Sequence variants of a nanobody against a Chamaesiphon HPt domain protein

The target is an HPt domain-containing protein from Chamaesiphon.

Target sequence: MNDLIDIDWEQLHQVSEDDPEFELELLNMLAEDVKVHITDLRQAVIDRDVVAIAHEAHYIKGASANVGIVSITALAKQIEQLAKEQPTANTAPLVEQMEIDLGRLETYLASKN

Starting nanobody, numbered sequentially along the chain: EVQLVESGGGLVQPGRSLTLSCAASGFIDSILEIGWYRQAPGKQRELVAAIGRKTIRYADSVKGRFTISRDNAKNSIYLQMNSLRPEDTALYYCAALLIMPPERYWGQGTQVTVSS

Backbone model:
């Protein structure tokens, strides 16, 4: 199993309409967009702003699911659920894991230049 | 949450030109790609041209004849269609691919009819 790349390829191919250059662009654009929102999510966690945590996690969940990035989607879903159901929970470790997974995606994308 | 309004369709003779416009409003900052699709009677909707952040894509059948462009100040895209042929007759849709939700959003379409 290729654990460094947890991508739902069937979903990605559907969104990209089977265009390999566009697929790479989608993944790069998603990685850039998610990085910005993870920064905001981390700040929301530092601020203990539960509403912002839920909003940023909800955004990341939808954006990463669009292109089939399974691990980041699952982490975002967990963070959103915790923010709504256990607002005092420490979600920082989940955000850290999300950052690690994004880094793995970015490394993969760099190797495909 | 995005609205797309197409304009510029009409009846033209073969060999002539037409320019389609699509104005986007609403949550436009999240658009990954915006472009034109068309659907002829009895056929499936197909890509015509699309413009993303770093890519421009054209269907093989329109390369060299159609040009997509973007005016970010007006939040609009344009399709310049030259050397029109009867097989270009279709309902032309503007479509935007957004990150959230992860789907294409469609305008209502503008009819292009190429007939002598």
């Amino acid at each position: 199993m290729n654990d460094l790349i947890d991508i739902d390829w069937e979903q990605l191919h559907q969104v990209s309409e089977d265009d390999p250059e566009f697929e790479l662009e989608l993944l790069n654009m998603l990685a850039e967009d998610v990085k910005v929102h993870i920064t905001d999510l981390r700040q929301a966690v530092i601020d203990r702003d539960v509403v912002a945590i839920a909003h940023e996690a909800h955004y990341i969940k939808g954006a990463s699911a669009n292109v089939g990035i399974v691990s980041i989607t699952a982490l975002a879903k967990q963070i959103e659920q915790l923010a709504k159901e256990q607002p005092t929970a420490n979600t920082a470790p989940l955000v850290e894991q999300m950052e690690i997974d994004l880094g793995r995606l970015e490394t993969y994308l760099a190797s495909k230049n | 949450e995005v609205q797309l309004v197409e304009s510029g369709g009409g009846l033209v003779q073969p060999g002539r030109s037409l320019t389609l416009s699509c104005a986007a409003s609403g949550f436009i900052d999240s658009i990954l790609e915006i472009g034109w699709y068309r659907q002829a009677p009895g056929k499936q909707r197909e890509l015509v041209a699309a413009i993303g952040r770093k890519t421009i894509r054209y269907a093989d059948s329109v390369k060299g004849r159609f040009t997509i462009s973007r005016d970010n100040a007006k939040n609009s895209i344009y399709l310049q269609m030259n050397s029109l042929r009867p097989e270009d007759t279709a309902l032309y849709y503007c479509a935007a691919l957004l990150i959230m939700p992860p789907e294409r959003y469609w305008g209502q379409g503008t009819q292009v009819t190429v007939s002598s």

All structures and binding changes described here are computed predictions, not measurements.

The first candidate carries Arg57→Gln in CDR2, the nanobody's second binding loop. The starting design cannot be placed reliably on the target, so the arginine's partners are unknown. Predicted affinity decreases. The variant's placement is also uncertain, leaving no contacts to explain the result, and the start remains the working design.

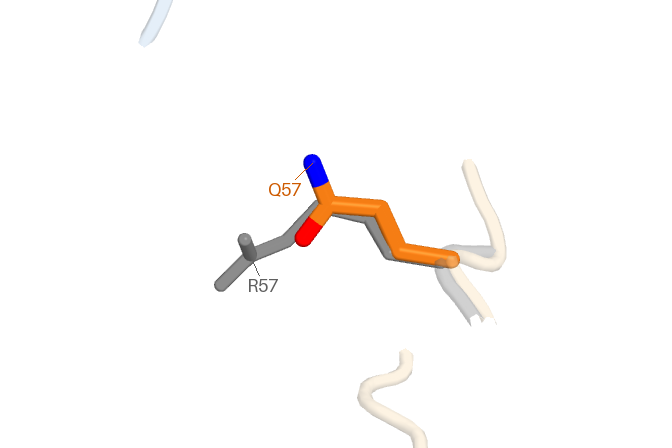
Arg57→Gln is shown with the old side chain gray and the new one orange; target residues, blue in close-ups, are too distant to appear here. In every panel, a dashed line is a polar contact in that particular model; the description keeps to bonds found in a majority of the models.

The next candidate, Arg57→Tyr + Glu103→Asn, removes a charge from both CDR2 and CDR3, with neither residue's partners known. With this pair present, the hold on the target is expected to loosen. No dependable complex emerges, so the cause is unclear, and the pair is dropped.

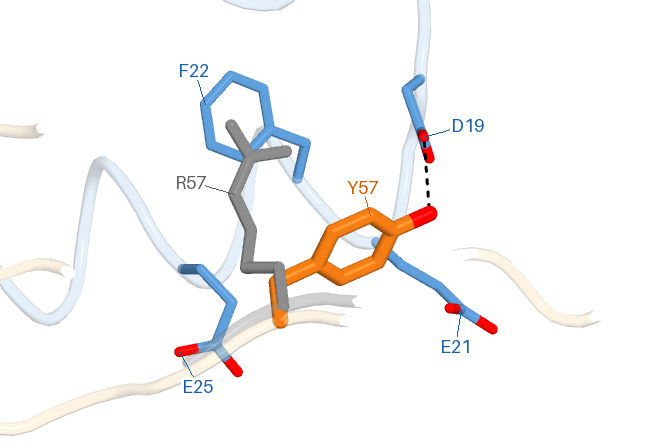
Arg57→Tyr is shown with target Asp19, Glu21, Phe22 and Glu25.

Arg104→Gly removes a long, positive CDR3 side chain whose contacts are likewise undefined. Binding drops, according to the model. The binding geometry stays unresolved, and Arg104 is retained.

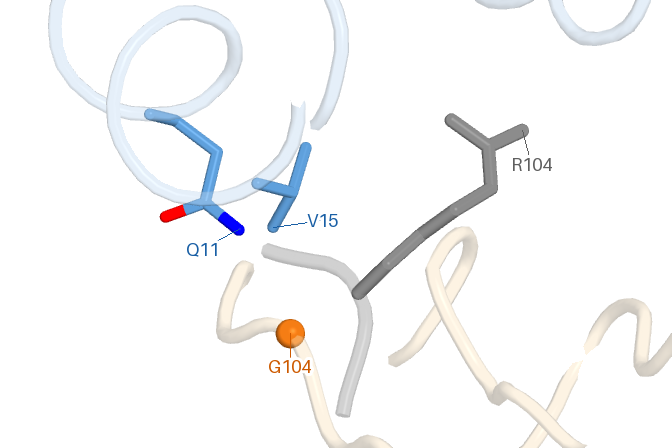
Arg104→Gly is shown with target Gln11 and Val15.

Arg57→Val puts a short, branched hydrophobic residue in CDR2. The prediction is that it impairs binding. Again there are no trustworthy contacts to compare, and the working design stands.

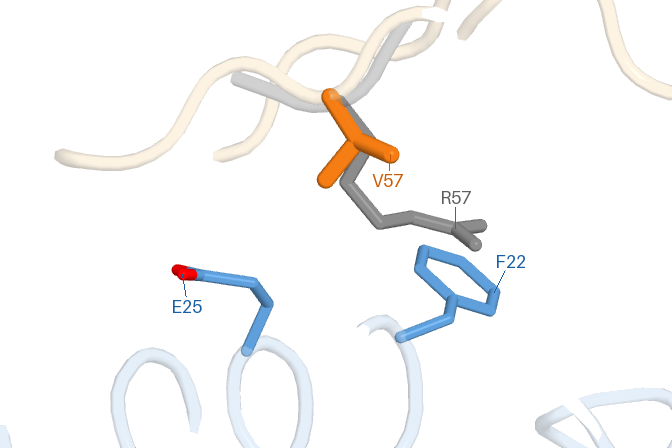
Arg57→Val is shown with target Phe22 and Glu25.

Arg53→Lys + Arg57→Leu replaces two CDR2 arginines while preserving one positive charge. Swapped into the working design, the pair weakens modelled binding and is set aside. The structure is too uncertain to say why, although every candidate so far loses an arginine's charge, which may matter against an acidic target.

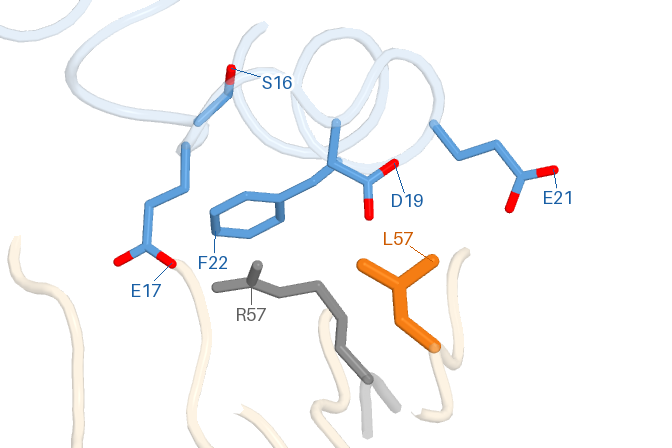
Arg57→Leu is shown with target Ser16, Glu17, Asp19, Glu21 and Phe22.

Glu33→Arg reverses a charge in CDR1, where the glutamate has no assignable partners. This variant is predicted to bind far more avidly than the working design. The nanobody now takes a well-defined position, with Arg33 forming a salt bridge to target Asp19, hydrogen bonding to the backbone of target Ser16 and resting against target Phe22. The glutamate was probably repelled by an acidic patch that arginine complements. This candidate becomes the working design.

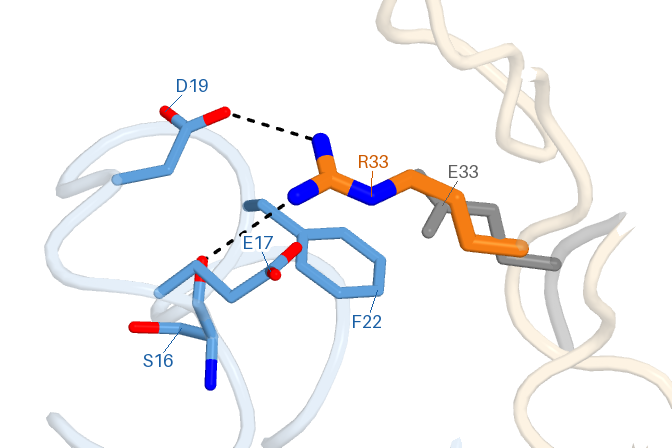
Glu33→Arg is shown with target Ser16, Glu17, Asp19 and Phe22.

Pro102→Lys replaces a CDR3 proline that lies against target Asn66. Predicted affinity stays about the same. The lysine finds no lasting partner, which suggests that the proline's contact contributes little and that extra positive charge is not enough by itself. The mutation is not adopted.

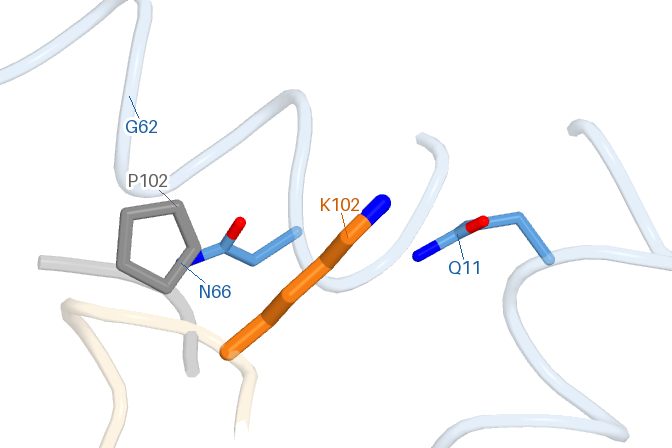
Pro102→Lys is shown with target Gln11, Gly62 and Asn66.

Arg57→Glu changes a residue that, in the working design, hydrogen bonds to the backbone of target Glu17 and leans on target Asp19. With glutamate there, the hold is expected to loosen greatly. The complex loses its defined arrangement, plausibly because a negative side chain now faces the target's acidic loop, Glu17 to Asp19. Arg57 stays.

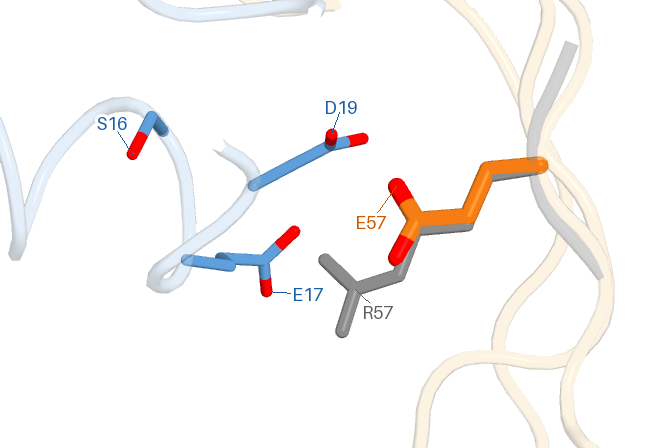
Arg57→Glu is shown with target Ser16, Glu17 and Asp19.

Arg57→Asn offers a short, neutral side chain to the same target partners, Glu17 and Asp19. Binding falls in the model. Asn57 touches and hydrogen bonds to target Asp19 but loses the bond to the Glu17 backbone. Elsewhere, binder Arg104 gains contact with target Glu17, while binder Thr55 loses its backbone hydrogen bond to target Glu25. Asparagine seems to lack the reach and charge that suit this loop, and it is not kept.

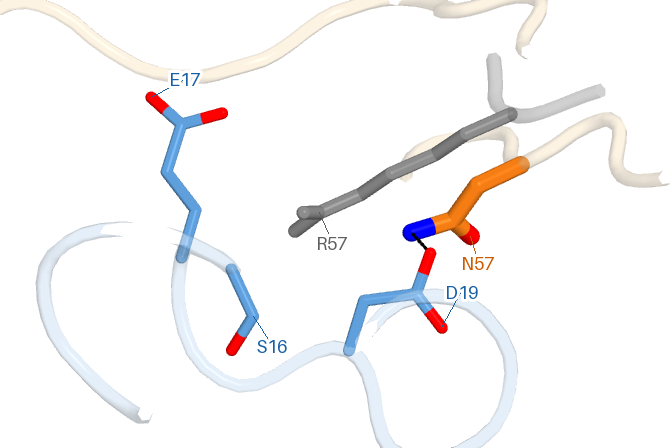
Arg57→Asn is shown with target Ser16, Glu17 and Asp19.

Arg33→Phe + Arg53→Leu makes two positions hydrophobic. Arg33 engages target Ser16, Asp19 and Phe22, while Arg53 makes a salt bridge with target Glu32, contact with target Met29 and a backbone hydrogen bond to target Glu25. The pair is predicted to impair binding severely and is discarded. No reliable placement remains. Lost salt bridges are a likely cause, though the two effects cannot be separated.

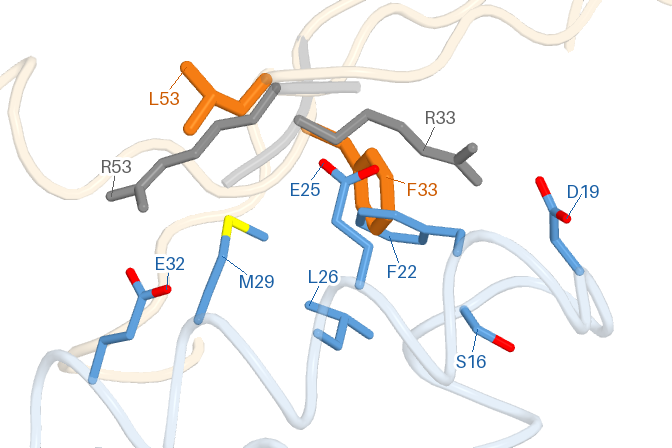
Arg33→Phe + Arg53→Leu is shown with target Ser16, Asp19, Phe22, Glu25, Met29 and Glu32.

Ile99→Thr alters a CDR3 residue nestled against the target's Leu30, Asp33 and Ala63. Placed in the working design, it weakens computed binding. Thr99 only grazes target Met29, and binder Thr55 loses its contacts with target Glu21 and Glu25. A smaller, more polar side chain probably fills this spot poorly and lets the nanobody shift, so isoleucine remains.

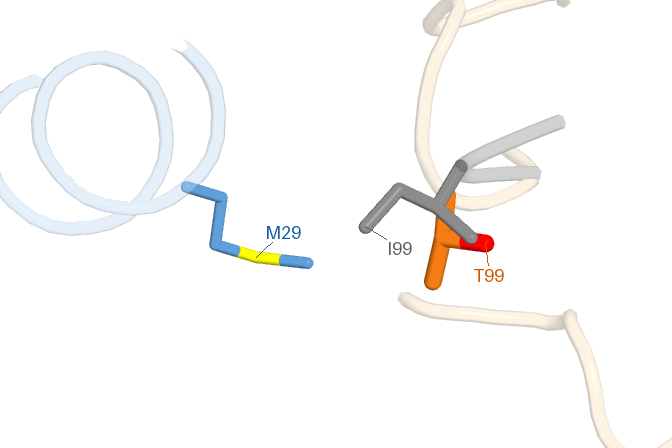
Ile99→Thr is shown with target Met29.

Leu32→Gly + Arg33→Lys changes neighbors in CDR1: the leucine sits against target Leu26 and Met29, and the arginine reaches target Ser16, Asp19 and Phe22. The variant is predicted to bind far less avidly than the working design and is dropped. Its position on the target becomes uncertain. Glycine removes hydrophobic surface and lysine offers fewer hydrogen bonds, so either could contribute.

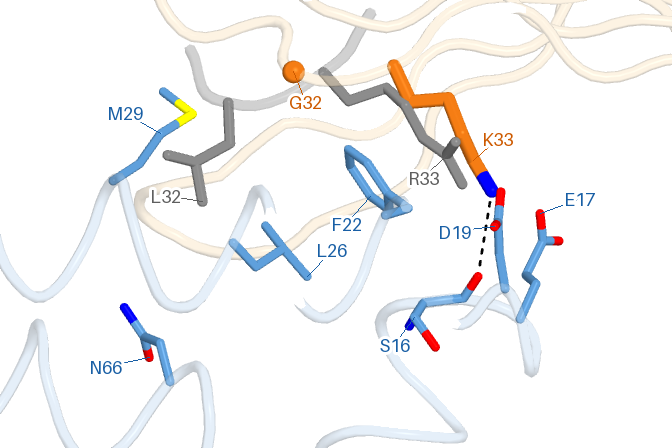
Leu32→Gly + Arg33→Lys is shown with target Ser16, Asp19, Phe22, Leu26 and Met29.

Thr55→Ser + Arg57→Glu falls within CDR2. Thr55 touches target Glu21 and Glu25 and hydrogen bonds to the latter, while Arg57 meets target Glu17 and Asp19. Predicted affinity decreases sharply. The model settles on no clear complex, and the pair is rejected. Arg57→Glu did much the same alone, so this says little about serine.

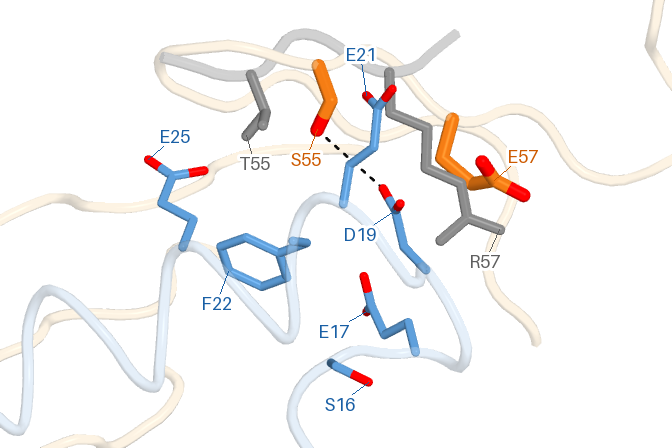
Thr55→Ser + Arg57→Glu is shown with target Glu17, Asp19, Glu21 and Glu25.

Arg33→Lys alone preserves the positive charge beside target Ser16, Asp19 and Phe22. With lysine present, the hold is expected to loosen greatly. The nanobody again has no dependable placement. Charge is apparently insufficient here: arginine's flat guanidinium group can donate hydrogen bonds in several directions while lying against a ring, which lysine's amine may not reproduce. Arg33 is retained.

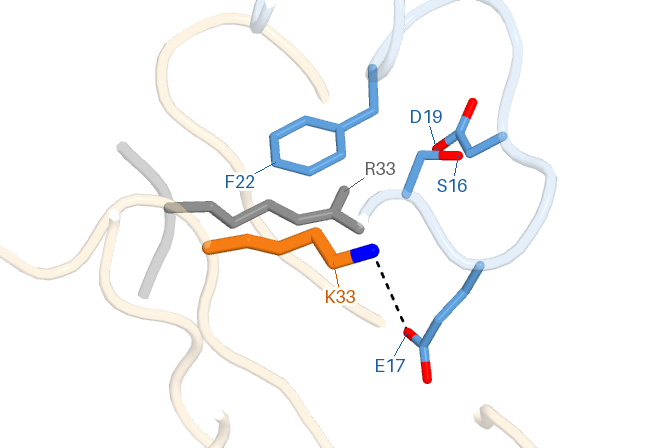
Arg33→Lys is shown with target Ser16, Glu17, Asp19 and Phe22.

Leu32→Val + Arg53→His shortens the leucine touching target Leu26 and Met29 and replaces the arginine engaging target Glu25, Met29 and Glu32. Binding rises, according to the model. Val32 keeps both of the leucine's partners. His53 retains the backbone hydrogen bond to target Glu25 and rests on that residue, giving up the other two. Binder Met100 gains contact with target Ala63, while binder Leu97, Leu98 and Ile99 lose interactions with target Val15, Asn66 and Leu30, respectively. These contacts do not readily explain the gain, and neither mutation can be credited alone. Both enter the working design.

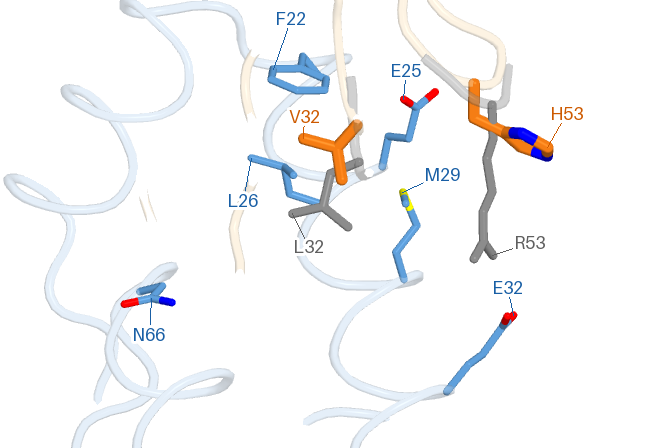
Leu32→Val + Arg53→His is shown with target Phe22, Glu25, Leu26, Met29 and Glu32.

Arg57→Asp + Arg104→Lys changes two residues facing the acidic loop. Arg57 meets target Glu17 and Asp19, while Arg104 forms a salt bridge with target Glu17 and hydrogen bonds to the backbone of target Val15. The pair is predicted to impair binding severely and is not kept. The resulting geometry is unreliable. Aspartate is probably repelled as glutamate appeared to be, and the lysine's share is unknown.

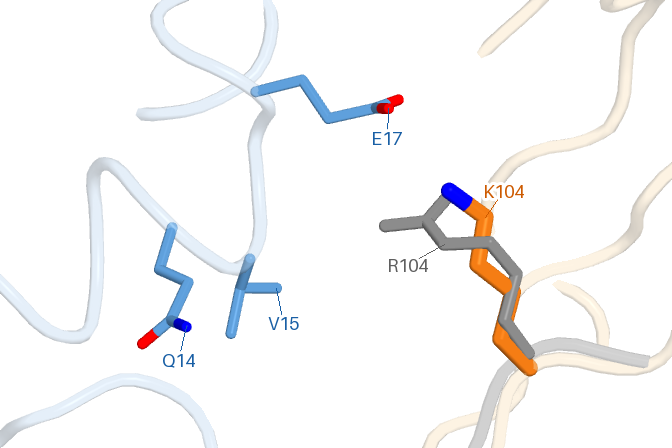
Arg104→Lys is shown with target Gln14, Val15 and Glu17.

Pro102→Lys now goes into the design carrying Val32 and His53, where the proline still touches target Asn66. In this setting, it boosts predicted binding. Lys102 keeps that contact and also reaches target Val15. Since the same mutation was neutral earlier, the intervening pair may have seated the nanobody so that the longer side chain finds a surface. Lys102 joins the working design.

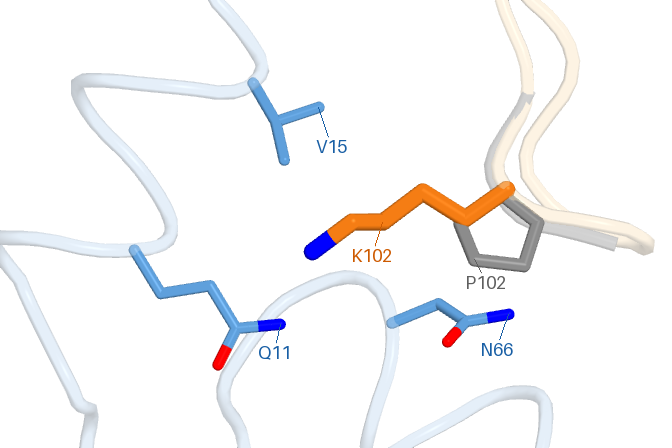
Pro102→Lys is shown with target Gln11, Val15 and Asn66.

Thr55→Glu replaces the threonine that lies against target Glu21 and Glu25 and hydrogen bonds to the latter. The variant is expected to bind less avidly than the working design. The backbone hydrogen bond survives, but the new carboxylate sits near both target glutamates and probably repels them. Binder Arg57 gains a salt bridge to target Asp19, while binder Arg33 loses one to target Glu17 and binder Lys102 leaves target Val15. Threonine stays.

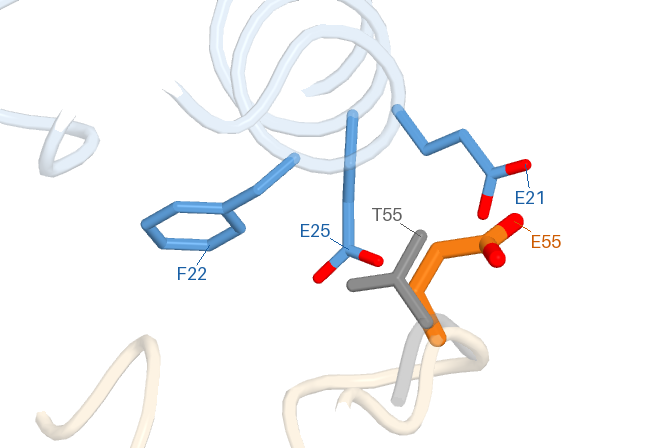
Thr55→Glu is shown with target Glu21, Phe22 and Glu25.

Val32→Ile + Arg57→Thr enlarges the valine now touching target Phe22, Leu26 and Met29, and shortens the residue meeting target Glu17 and Asp19. Predicted affinity decreases steeply. Ile32 only brushes target Phe22 and Leu26, and Thr57 has no stable partner. Binder Arg33 loses its bond to target Ser16, binder Lys102 leaves target Val15, and binder Ile99 trades packing against target Leu26 for Asn66. Losing Arg57 plausibly contributes, given the earlier candidates, but isoleucine's part is not isolated. Neither mutation is kept.

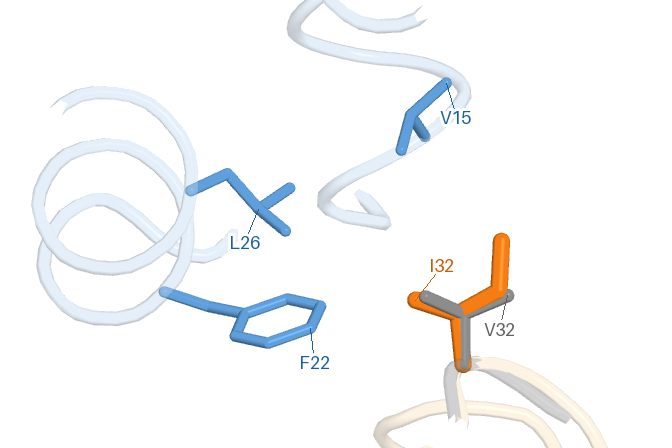
Val32→Ile is shown with target Val15, Phe22 and Leu26.

The best design overall carries Leu32→Val + Glu33→Arg + Arg53→His + Pro102→Lys. It has a confidently modelled interface and is predicted to bind far better than the start.

Final sequence: EVQLVESGGGLVQPGRSLTLSCAASGFIDSIVRIGWYRQAPGKQRELVAAIGHKTIRYADSVKGRFTISRDNAKNSIYLQMNSLRPEDTALYYCAALLIMPKERYWGQGTQVTVSS

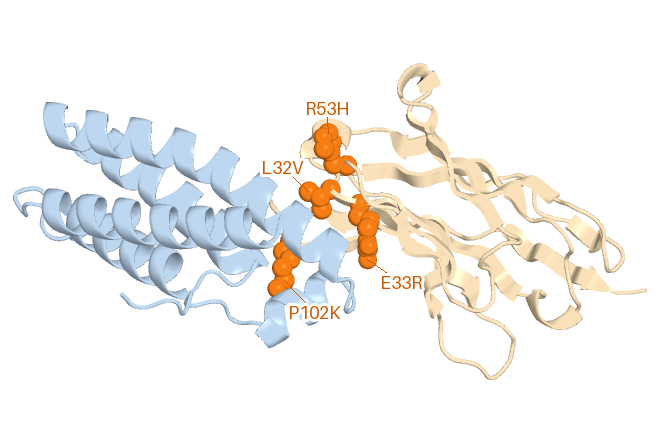
The whole final complex is shown with the target pale blue, the nanobody pale orange and the side chains that differ from the start as orange spheres.

Above all, the predictions favor arginines around the target's acidic loop. Binder Arg33 forms salt bridges with target Glu17 and Asp19, bonds to the backbone of target Ser16 and rests on target Phe22, and even lysine does not substitute for it. Binder Arg57 outranks every replacement tried, while binder Arg104 and framework Tyr37 both engage target Glu17.

Along the target's helices, the predictions favor hydrophobic side chains: binder Val32 against target Phe22, Leu26 and Met29, binder Leu97 against target Phe22, binder Ile99 against target Leu26 and Val67, and binder Met100 against target Tyr59, Gly62 and Ala63. Binder residues 53 to 55 hold target Glu25 through backbone hydrogen bonds, with a neutral threonine suiting position 55. His53 is supported only alongside Val32, and Lys102 helps only once that pair is present.

The changes to avoid, by these predictions, are acidic residues at binder positions 33, 55 and 57, loss of the arginines facing the loop, and a smaller, polar residue at position 99.